# A nanobody against DNA polymerase V

The binder covers a mixed surface on DNA polymerase V from Enterobacteriaceae: helices bearing both acidic and basic side chains, a neighbouring stretch of strand and loop, and the chain's C-terminal tail. All structures and binding effects described here are computed, and none has been measured.

Target sequence: MPRKSEVGAAFRAAIELNPKGYKCLRTTDFVRELRARNWPFNNSDANAWIRRYQPDFVDKTEGEGDNRYWILRNMGRVH

Starting nanobody (VHH, 125 residues): EVQLVESGGGLVQPGGSLRLSCAASGVTSKYNNMGWFRQAPGKGREFVATHRYSEVLSRTNYADSVKGRFTISRDNAGNSVYLQMNSLRAEDTAVYYCLFLDTSESPSEPLGLYWGQGTQVTVSS

Computed backbone of the complex, before any changes:
């Protein structure tokens, strides 16, 4: 059974910087990192986990579907 | 603690090339983002390029203004990042900052973002 701490590690591994300098991720990148760690989350599971455990990440997706664009609140923006 | 040392900046004519290097030390994890931002006089820092290295994939991202001219790459160990800058233009003149974002820290810890001290690139005829 994969350890619960590996879900958080997968989340962090999916984080990148967008061109405005915000820390962000796509749901599908998180799911890929989870699958590599033997966590069989789908996009819905991944999104629910983000909403529960990463409340400082905000869904900024322009559109529909379950591949959401999550951006860390404007606390680390490079100026 | 992660420390970053940039090198490779200089003065070059328009159309010329430079290669920037950044070596990270104190890295305890393989999984991270490295890349480059730049800052022209009187302006904010501007995204240039990033390379994400993770368990399952790597991804590069470029600002639209540098696509096709700049190429980011990493060494095999993943602790150095390079920016090959071709077809340089006057608007590329800036201090270029290496960045390191540690993405393998414990889920309960804040993400580590580290900056180098910068290297000057000047494109002048």
């Amino acid at each position: 059974m994969p350890r619960k701490s590996e879900v958080g590690a997968a989340f962090r591994a999916a984080i990148e910087l967008n061109p405005k300098g915000y820390k962000c991720l796509r749901t599908t990148d998180f799911v890929r990192e989870l699958r590599a760690r033997n966590w069989p989350f789908n996009n819905s599971d991944a999104n629910a986990w983000i909403r529960r455990y990463q409340p400082d990440f905000v869904d900024k997706t322009e559109g529909e579907g379950d591949n959401r664009y999550w951006i860390l609140r404007n606390m680390g923006r490079v100026h | 603690e992660v420390q970053l040392v940039e090198s490779g900046g200089g003065l070059v004519q328009p159309g010329g090339s430079l290669r920037l290097s950044c070596a990270a030390s104190g890295v305890t994890s393989k999984y991270n983002n490295m890349g480059w931002f730049r800052q022209a006089p009187g302006k904010g820092r501007e995204f240039v390029a990033t390379h994400r290295y993770s368990e399952v994939l790597s991804r590069t991202n470029y600002a639209d203004s540098v696509k096709g001219r700049f190429t980011i790459s990493r060494d095999n160990a993943g602790n150095s990042v390079y920016l090959q800058m071709n077809s340089l233009r006057a608007e590329d003149t800036a201090v270029y900052y290496c960045l390191f974002l540690d993405t393998s820290e414990s889920p309960s810890e804040p993400l580590g973002l580290y900056w180098g001290q910068g290297t000057q690139v000047t494109v002048s005829s």

Residues are numbered sequentially along each chain, without an antibody numbering scheme. Substitutions are always in the binder. Each mutant is made from, and compared with, the reference, meaning the best design up to that point.

## 1. R52L/S54A/T103E

R52L/S54A/T103E is predicted to impair binding. In the reference, CDR2 residue R52 forms salt bridges with target E16 and D29 and a hydrogen bond to the backbone of target A14, while S54 hydrogen-bonds to target E33. Leucine and alanine side chains can do none of this, a plausible cost. In CDR3, T103 rests against target R12 and I15. The mutant has no reliable pose, so its own contacts are unknown.

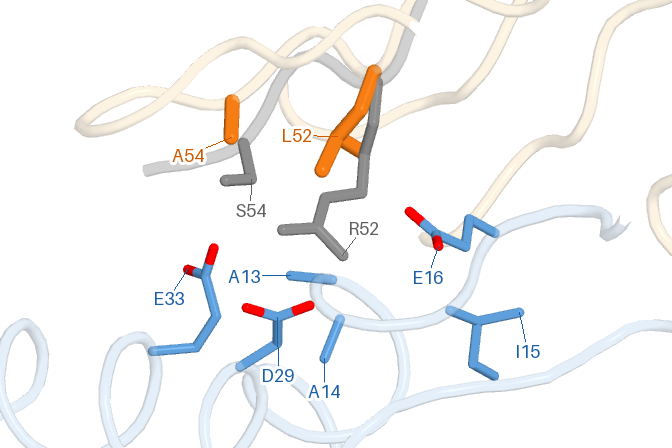
R52L and S54A overlaid on the earlier pose near target A14, E16, D29 and E33, with old side chains gray, new ones orange and target residues blue. Here and below, any dashes link polar atoms that lie close in one sampled model; the description keeps to bonds found in a majority of the models.

## 2. V56A/T103E

The V56A/T103E mutant ranks lower than the reference. V56 in CDR2 lies against the helix carrying target E33 and A36, and alanine offers less surface there. T103E again puts a longer, charged side chain where threonine touches target R12 and I15. With no dependable placement, either change could be responsible.

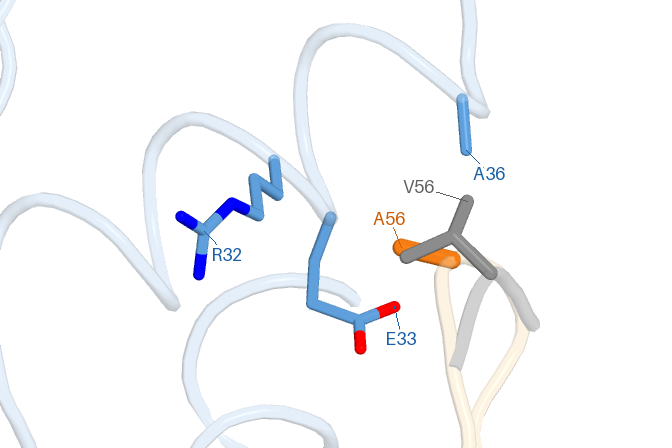
V56A beside target R32, E33 and A36.

## 3. N33M/L57Y/E109Y

With N33M/L57Y/E109Y, predicted binding is reduced. N33 in CDR1 hydrogen-bonds to the backbone of target I15 and touches target E16, and methionine lacks the amide for that bond. Tyrosine adds bulk where CDR2 residue L57 meets target R32, while E109 in CDR3 has no persistent contact to lose. The modelled position is uncertain, leaving the lost hydrogen bond as just one possible cause.

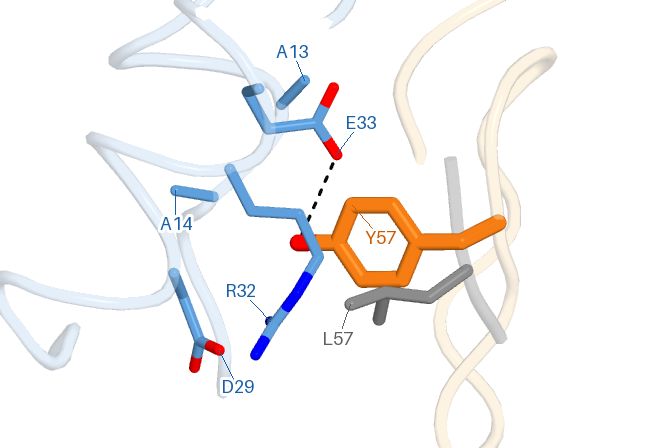
L57Y with target D29, R32 and E33.

## 4. E55R/L113D

E55R/L113D is predicted to improve binding. L113 in CDR3 only grazes target L17, whereas D113 forms a salt bridge with target K23, turning a marginal hydrophobic contact into a charge pair.

The CDR2 change looks less favorable. E55 has a salt bridge with target R37, and R55 instead lies against that arginine despite their like charges. Binder E105 picks up a salt bridge to target R37, which may compensate, and binder V56 loses touch with target A36. Neither substitution is tested alone, and both pass into the new reference.

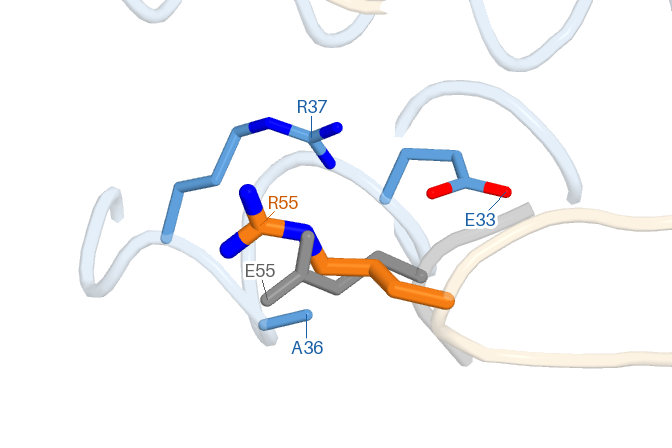
E55R near target E33, A36 and R37.

## 5. V56L/L101I/T103V

Predicted binding is sharply reduced by V56L/L101I/T103V. The substitutions look conservative, but all affect packing: V56 against target R32 and E33, CDR3 residue L101 against target E16, L17 and K23, and T103 against target R12 and I15. They respectively lengthen a side chain, move a branch and remove a hydroxyl. Shape may matter as much as hydrophobicity here, although no trustworthy pose is available to show it.

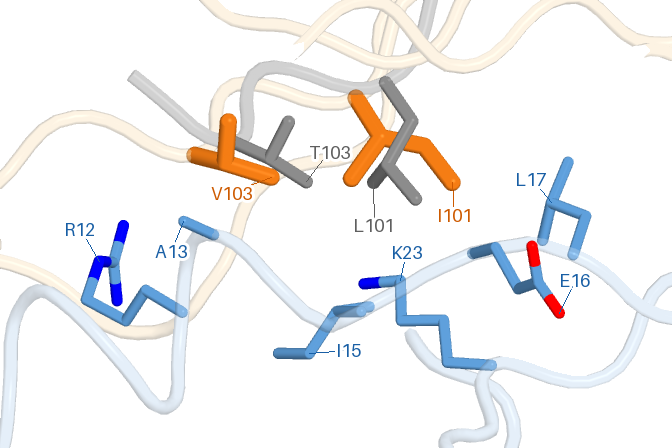
L101I and T103V with target R12, I15, E16, L17 and K23.

## 6. R59I/T103H

R59I/T103H is predicted to weaken binding. R59 in CDR2 sits near the like charge of target R32 but forms salt bridges with both target E16 and D29. Isoleucine removes the repulsion and the attractions together, probably a poor trade. Histidine also brings a ring to the spot where T103 meets target R12 and I15. The mutant's orientation is unresolved.

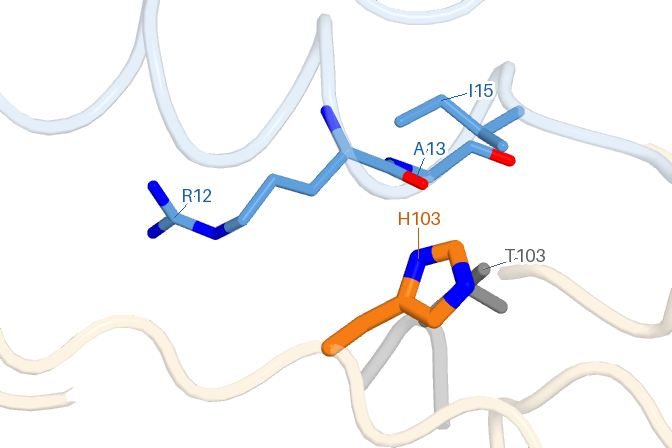
T103H next to target R12, A13 and I15.

## 7. L99E/L111I

L99E/L111I ranks below the reference. Both positions are in CDR3, where L99 contacts target L17 and L111 contacts target I15 and K23. A carboxylate is costly to bury against a leucine, and isoleucine changes the shape of the second contact. Both explanations are inferences, since the mutant cannot be placed with confidence.

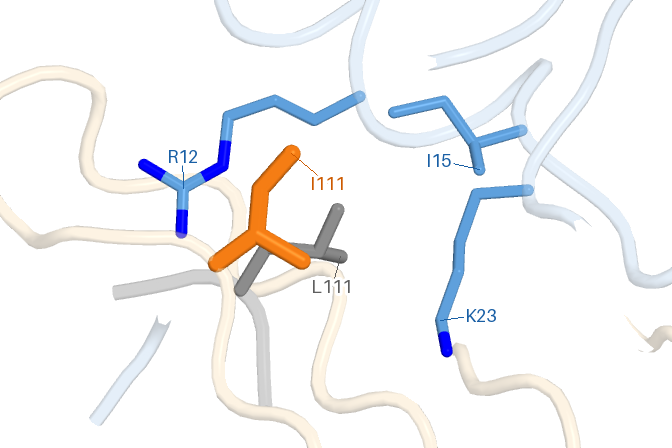
L111I alongside target R12, I15 and K23.

## 8. T103D/S108R/P110G

Predicted binding is improved with T103D/S108R/P110G. D103 keeps threonine's contact with target R12 and adds a backbone hydrogen bond to it, while giving up target I15. Its negative charge may suit this basic neighbour, though no salt bridge is seen. Positions 108 and 110 make no lasting contact before or after, but replacing proline with glycine could let CDR3 settle differently.

Packing shifts elsewhere too. Binder F47 gains target L17 and G21, and binder T50 gains target L17. Binder N33, F37 and L99 lose their packing against target E16, G21 and L17, respectively. The three substitutions share the credit and are carried forward.

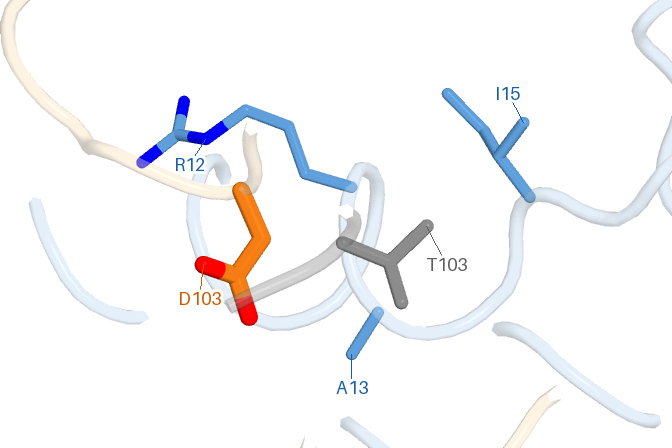
T103D with target R12, A13 and I15.

## 9. R52K/L57I/S104D

R52K/L57I/S104D leaves predicted binding about unchanged. R52 now hydrogen-bonds to the backbone of target A13 and A14 and forms a salt bridge with target E33. K52 bonds to the backbone of target A13 and I15 and still touches target E16, but lacks the salt bridge. I57 packs against target D29, which leucine only brushes, so a gain may offset a loss. Position 104 in CDR3 stays at the fringe of target R12. The reference is retained.

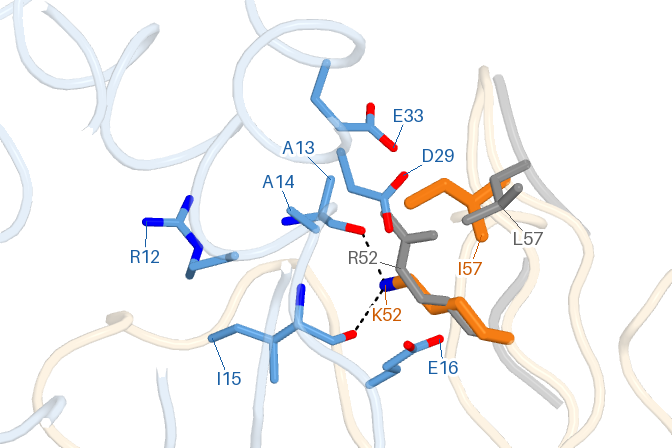
R52K and L57I near target A13, I15, E16, D29 and E33.

## 10. R59G/D113V

The R59G/D113V mutant ranks far lower. It removes charge pairs in two separate loops: R59 with target E16 and D29, and D113 with target K23. Neither glycine nor valine can replace them, and no credible pose emerges. The result fits an important role for these salt bridges without telling which matters more.

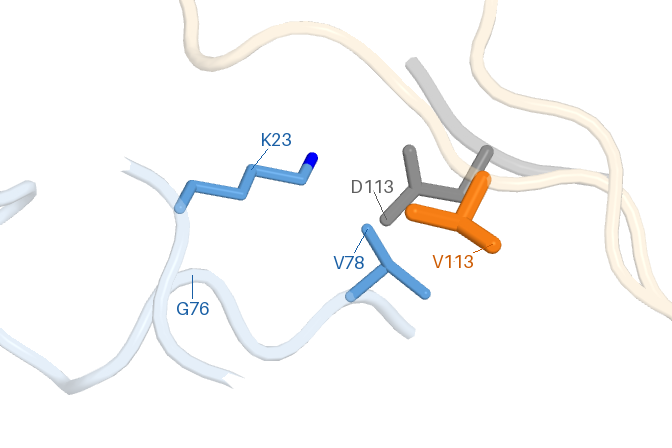
D113V overlaid on the earlier pose beside target K23, G76 and V78.

## 11. D103E/S104R/D113E

For D103E/S104R/D113E, predicted binding is essentially the same as for the reference, which stays in place. E103 preserves the backbone hydrogen bond to target R12, with its packing moving to target A13. E113 keeps the salt bridge to target K23 and also lies against that lysine and target V78. R104, like serine, scarcely reaches target R12.

Binder P107 gains a backbone hydrogen bond to target K23, and binder R108 a salt bridge to target D56, yet these additions bring no net benefit. Either acid seems acceptable at 103 and 113 in this background, which cautions against blaming glutamate alone in mutants 1 and 2.

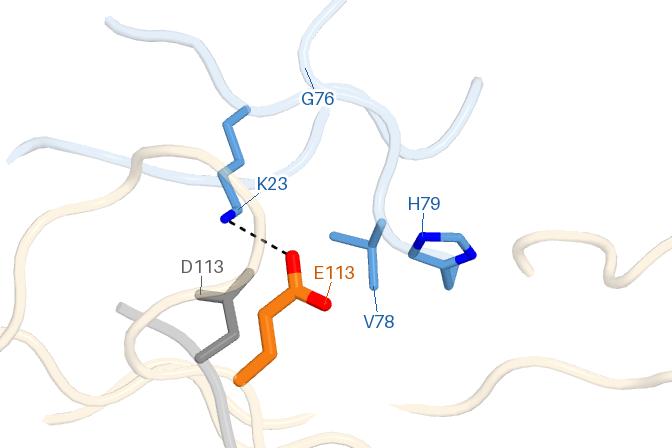
D113E with target K23, V78 and H79.

## 12. R59L/E105L

R59L/E105L is predicted to impair binding severely, and the complex has no well-defined arrangement. E105 in CDR3 by now makes only a glancing contact with target R12, whereas R59 still pairs with target E16 and D29. Losing the arginine is the likelier cause, in line with the isoleucine and glycine mutants, though each of those also carries a second substitution.

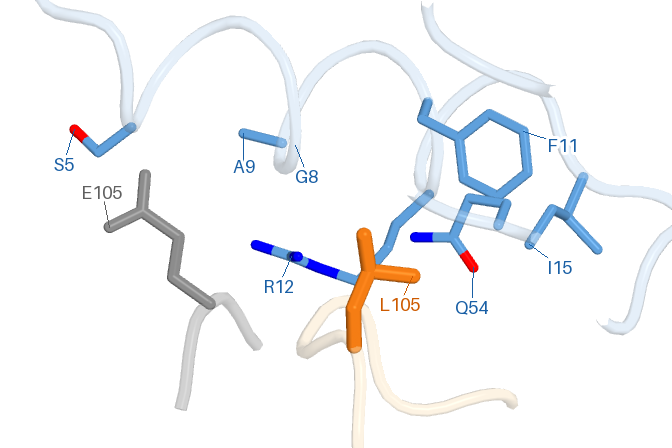
E105L overlaid on the earlier pose near target F11, R12, I15 and Q54.

## 13. R52W/V56W/L111Q

R52W/V56W/L111Q is predicted to weaken binding greatly. Tryptophan at 52 cannot reproduce arginine's combination of backbone hydrogen bonds and a salt bridge to target E33. A second large ring at 56 may crowd target R32 and E33. Glutamine makes position 111 polar where leucine now rests on target H79. No reliable placement is found, so crowding remains a conjecture.

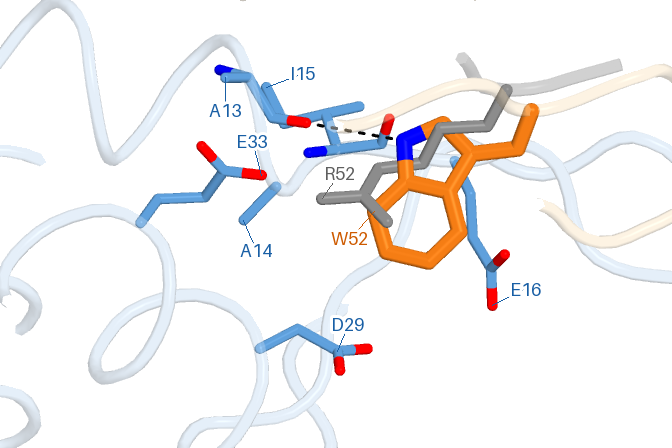
R52W among target A13, A14, E16, D29 and E33.

## 14. V56T/L57I

V56T/L57I ranks higher than the reference. Threonine is close to valine in size and keeps its packing against target R32 and E33, while adding hydrogen bonds to both, including backbone bonds. A small polar side chain appears to suit this charged helix face. I57 settles against target D29, where leucine makes little contact. Nearby, binder R52 trades its contacts with target A14 for packing against target A13.

L57I also appears in the neutral mutant 9, which hints that threonine matters, but the backgrounds differ. Both substitutions join the reference.

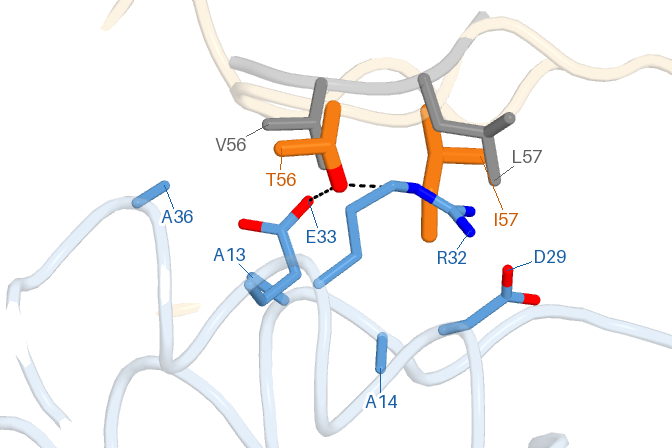
V56T and L57I with target D29, R32, E33 and A36.

## 15. N32L/R52K/E109G

Predicted binding is much reduced with N32L/R52K/E109G. Position 32 in CDR1 has no steady contact as either residue. K52 keeps arginine's hydrogen bonds to the backbone of target A13 and I15 but no longer packs against target A13. E109 lies against target M75, which glycine hardly reaches.

In the framework, F37 and F47 both lose target L17, and F37 exchanges target V78 for G21. Binder L99 gains target L17. This rearrangement may contribute, but it does not clearly account for so large a drop.

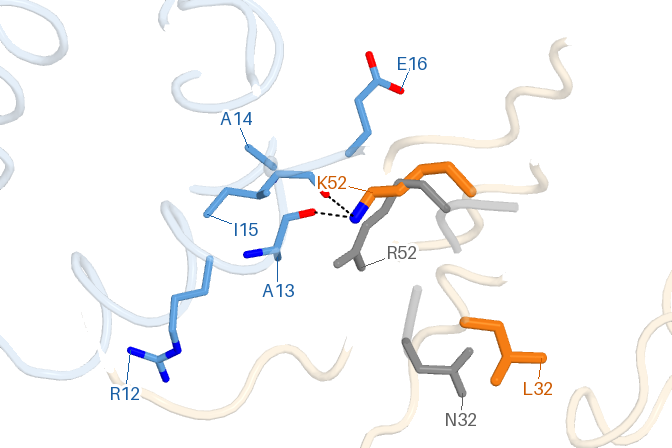
R52K and N32L near target A13, I15 and E16.

## 16. R52K/S104D

R52K/S104D is predicted to impair binding. K52 retains the hydrogen bonds to the backbone of target A13 and I15, and position 104 remains marginal to target R12. The losses lie elsewhere: binder T56 no longer hydrogen-bonds to target R32, and binder L99 leaves target V78. The same pair is tolerated in mutant 9, so its cost may depend on the surrounding residues, including T56.

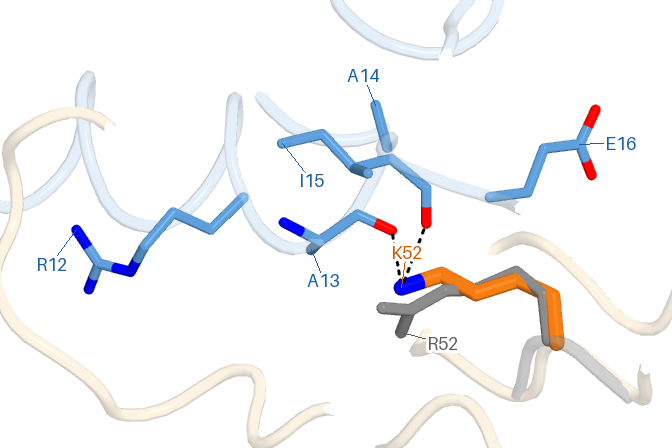
R52K beside target A13, I15 and E16.

## 17. N32L/E109G

N32L/E109G ranks far below the reference and yields no dependable pose. Because R52 is intact, the lysine of mutant 15 is not needed for a large loss. Glycine removes the side chain that meets target M75 and may loosen CDR3. N32 has no stable target contact, so any effect of leucine there is presumably indirect.

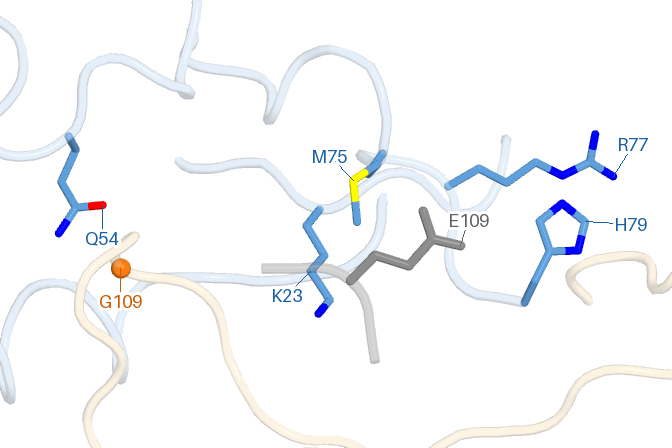
E109G overlaid on the earlier pose near target K23, M75, R77 and H79.

## 18. N32L/R52K/S58I

N32L/R52K/S58I is predicted to weaken binding substantially. Neither position 32 nor CDR2 position 58 holds a target contact before or after. K52 keeps the backbone hydrogen bonds, with its packing shifting from target A13 to A14. Binder F47 loses target L17 and G21, which binder L99 and F37 respectively pick up, and binder R55 leaves target R37.

All three mutants containing N32L fall steeply. It may disturb the shape of CDR1, but it is never tested alone and the contacts do not reveal a mechanism.

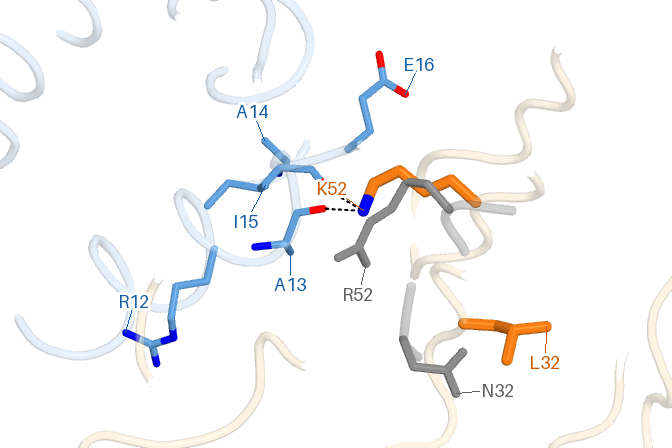
R52K and N32L with target A13, A14, I15 and E16.

## The resulting design

The best design is mutant 14, which carries E55R/V56T/L57I/T103D/S108R/P110G/L113D. It ranks far higher than the starting nanobody, and its predicted interface is moderately confident.

Final sequence: EVQLVESGGGLVQPGGSLRLSCAASGVTSKYNNMGWFRQAPGKGREFVATHRYSRTISRTNYADSVKGRFTISRDNAGNSVYLQMNSLRAEDTAVYYCLFLDDSESPREGLGDYWGQGTQVTVSS

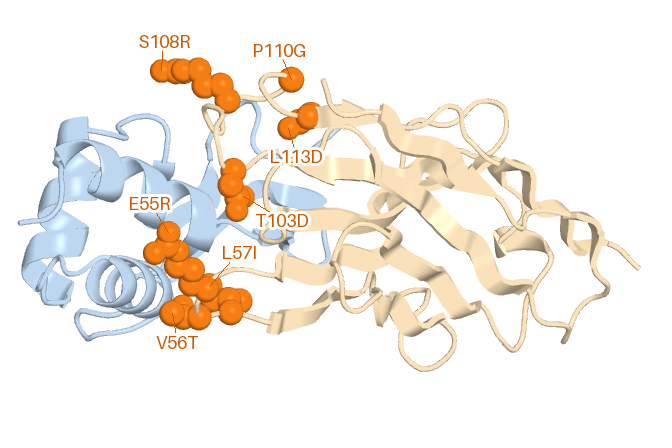
The whole final complex, with the target pale blue, the binder pale orange and side chains that differ from the start as orange spheres.

## What this target wants from a binder

The predictions favor charge pairing at two sites: arginine at binder position 59, facing target E16 and D29, and an acid at 113, facing target K23. They also favor hydrogen bonds to the exposed backbone of target A13 and I15, supplied by binder R52 and N33. Against target R32 and E33, the preferred arrangement has small hydroxyl residues, binder S54 and T56, with I57 beside target D29. An acid at binder 103 fits next to target R12.

Nonpolar packing completes the modelled interface. Binder F37, F47, T50 and L101 gather around target L17, and binder F37, L99 and W115 meet target V78.

The predictions argue against uncharged replacements for binder R52, R59 or D113, extra bulk at 56, and a charge at 99. Even lysine at 52 brings no advantage. Binder N32 and E109 are also best kept, although N32 makes no steady contact. Since every mutant combines substitutions, these position-by-position preferences remain inferences.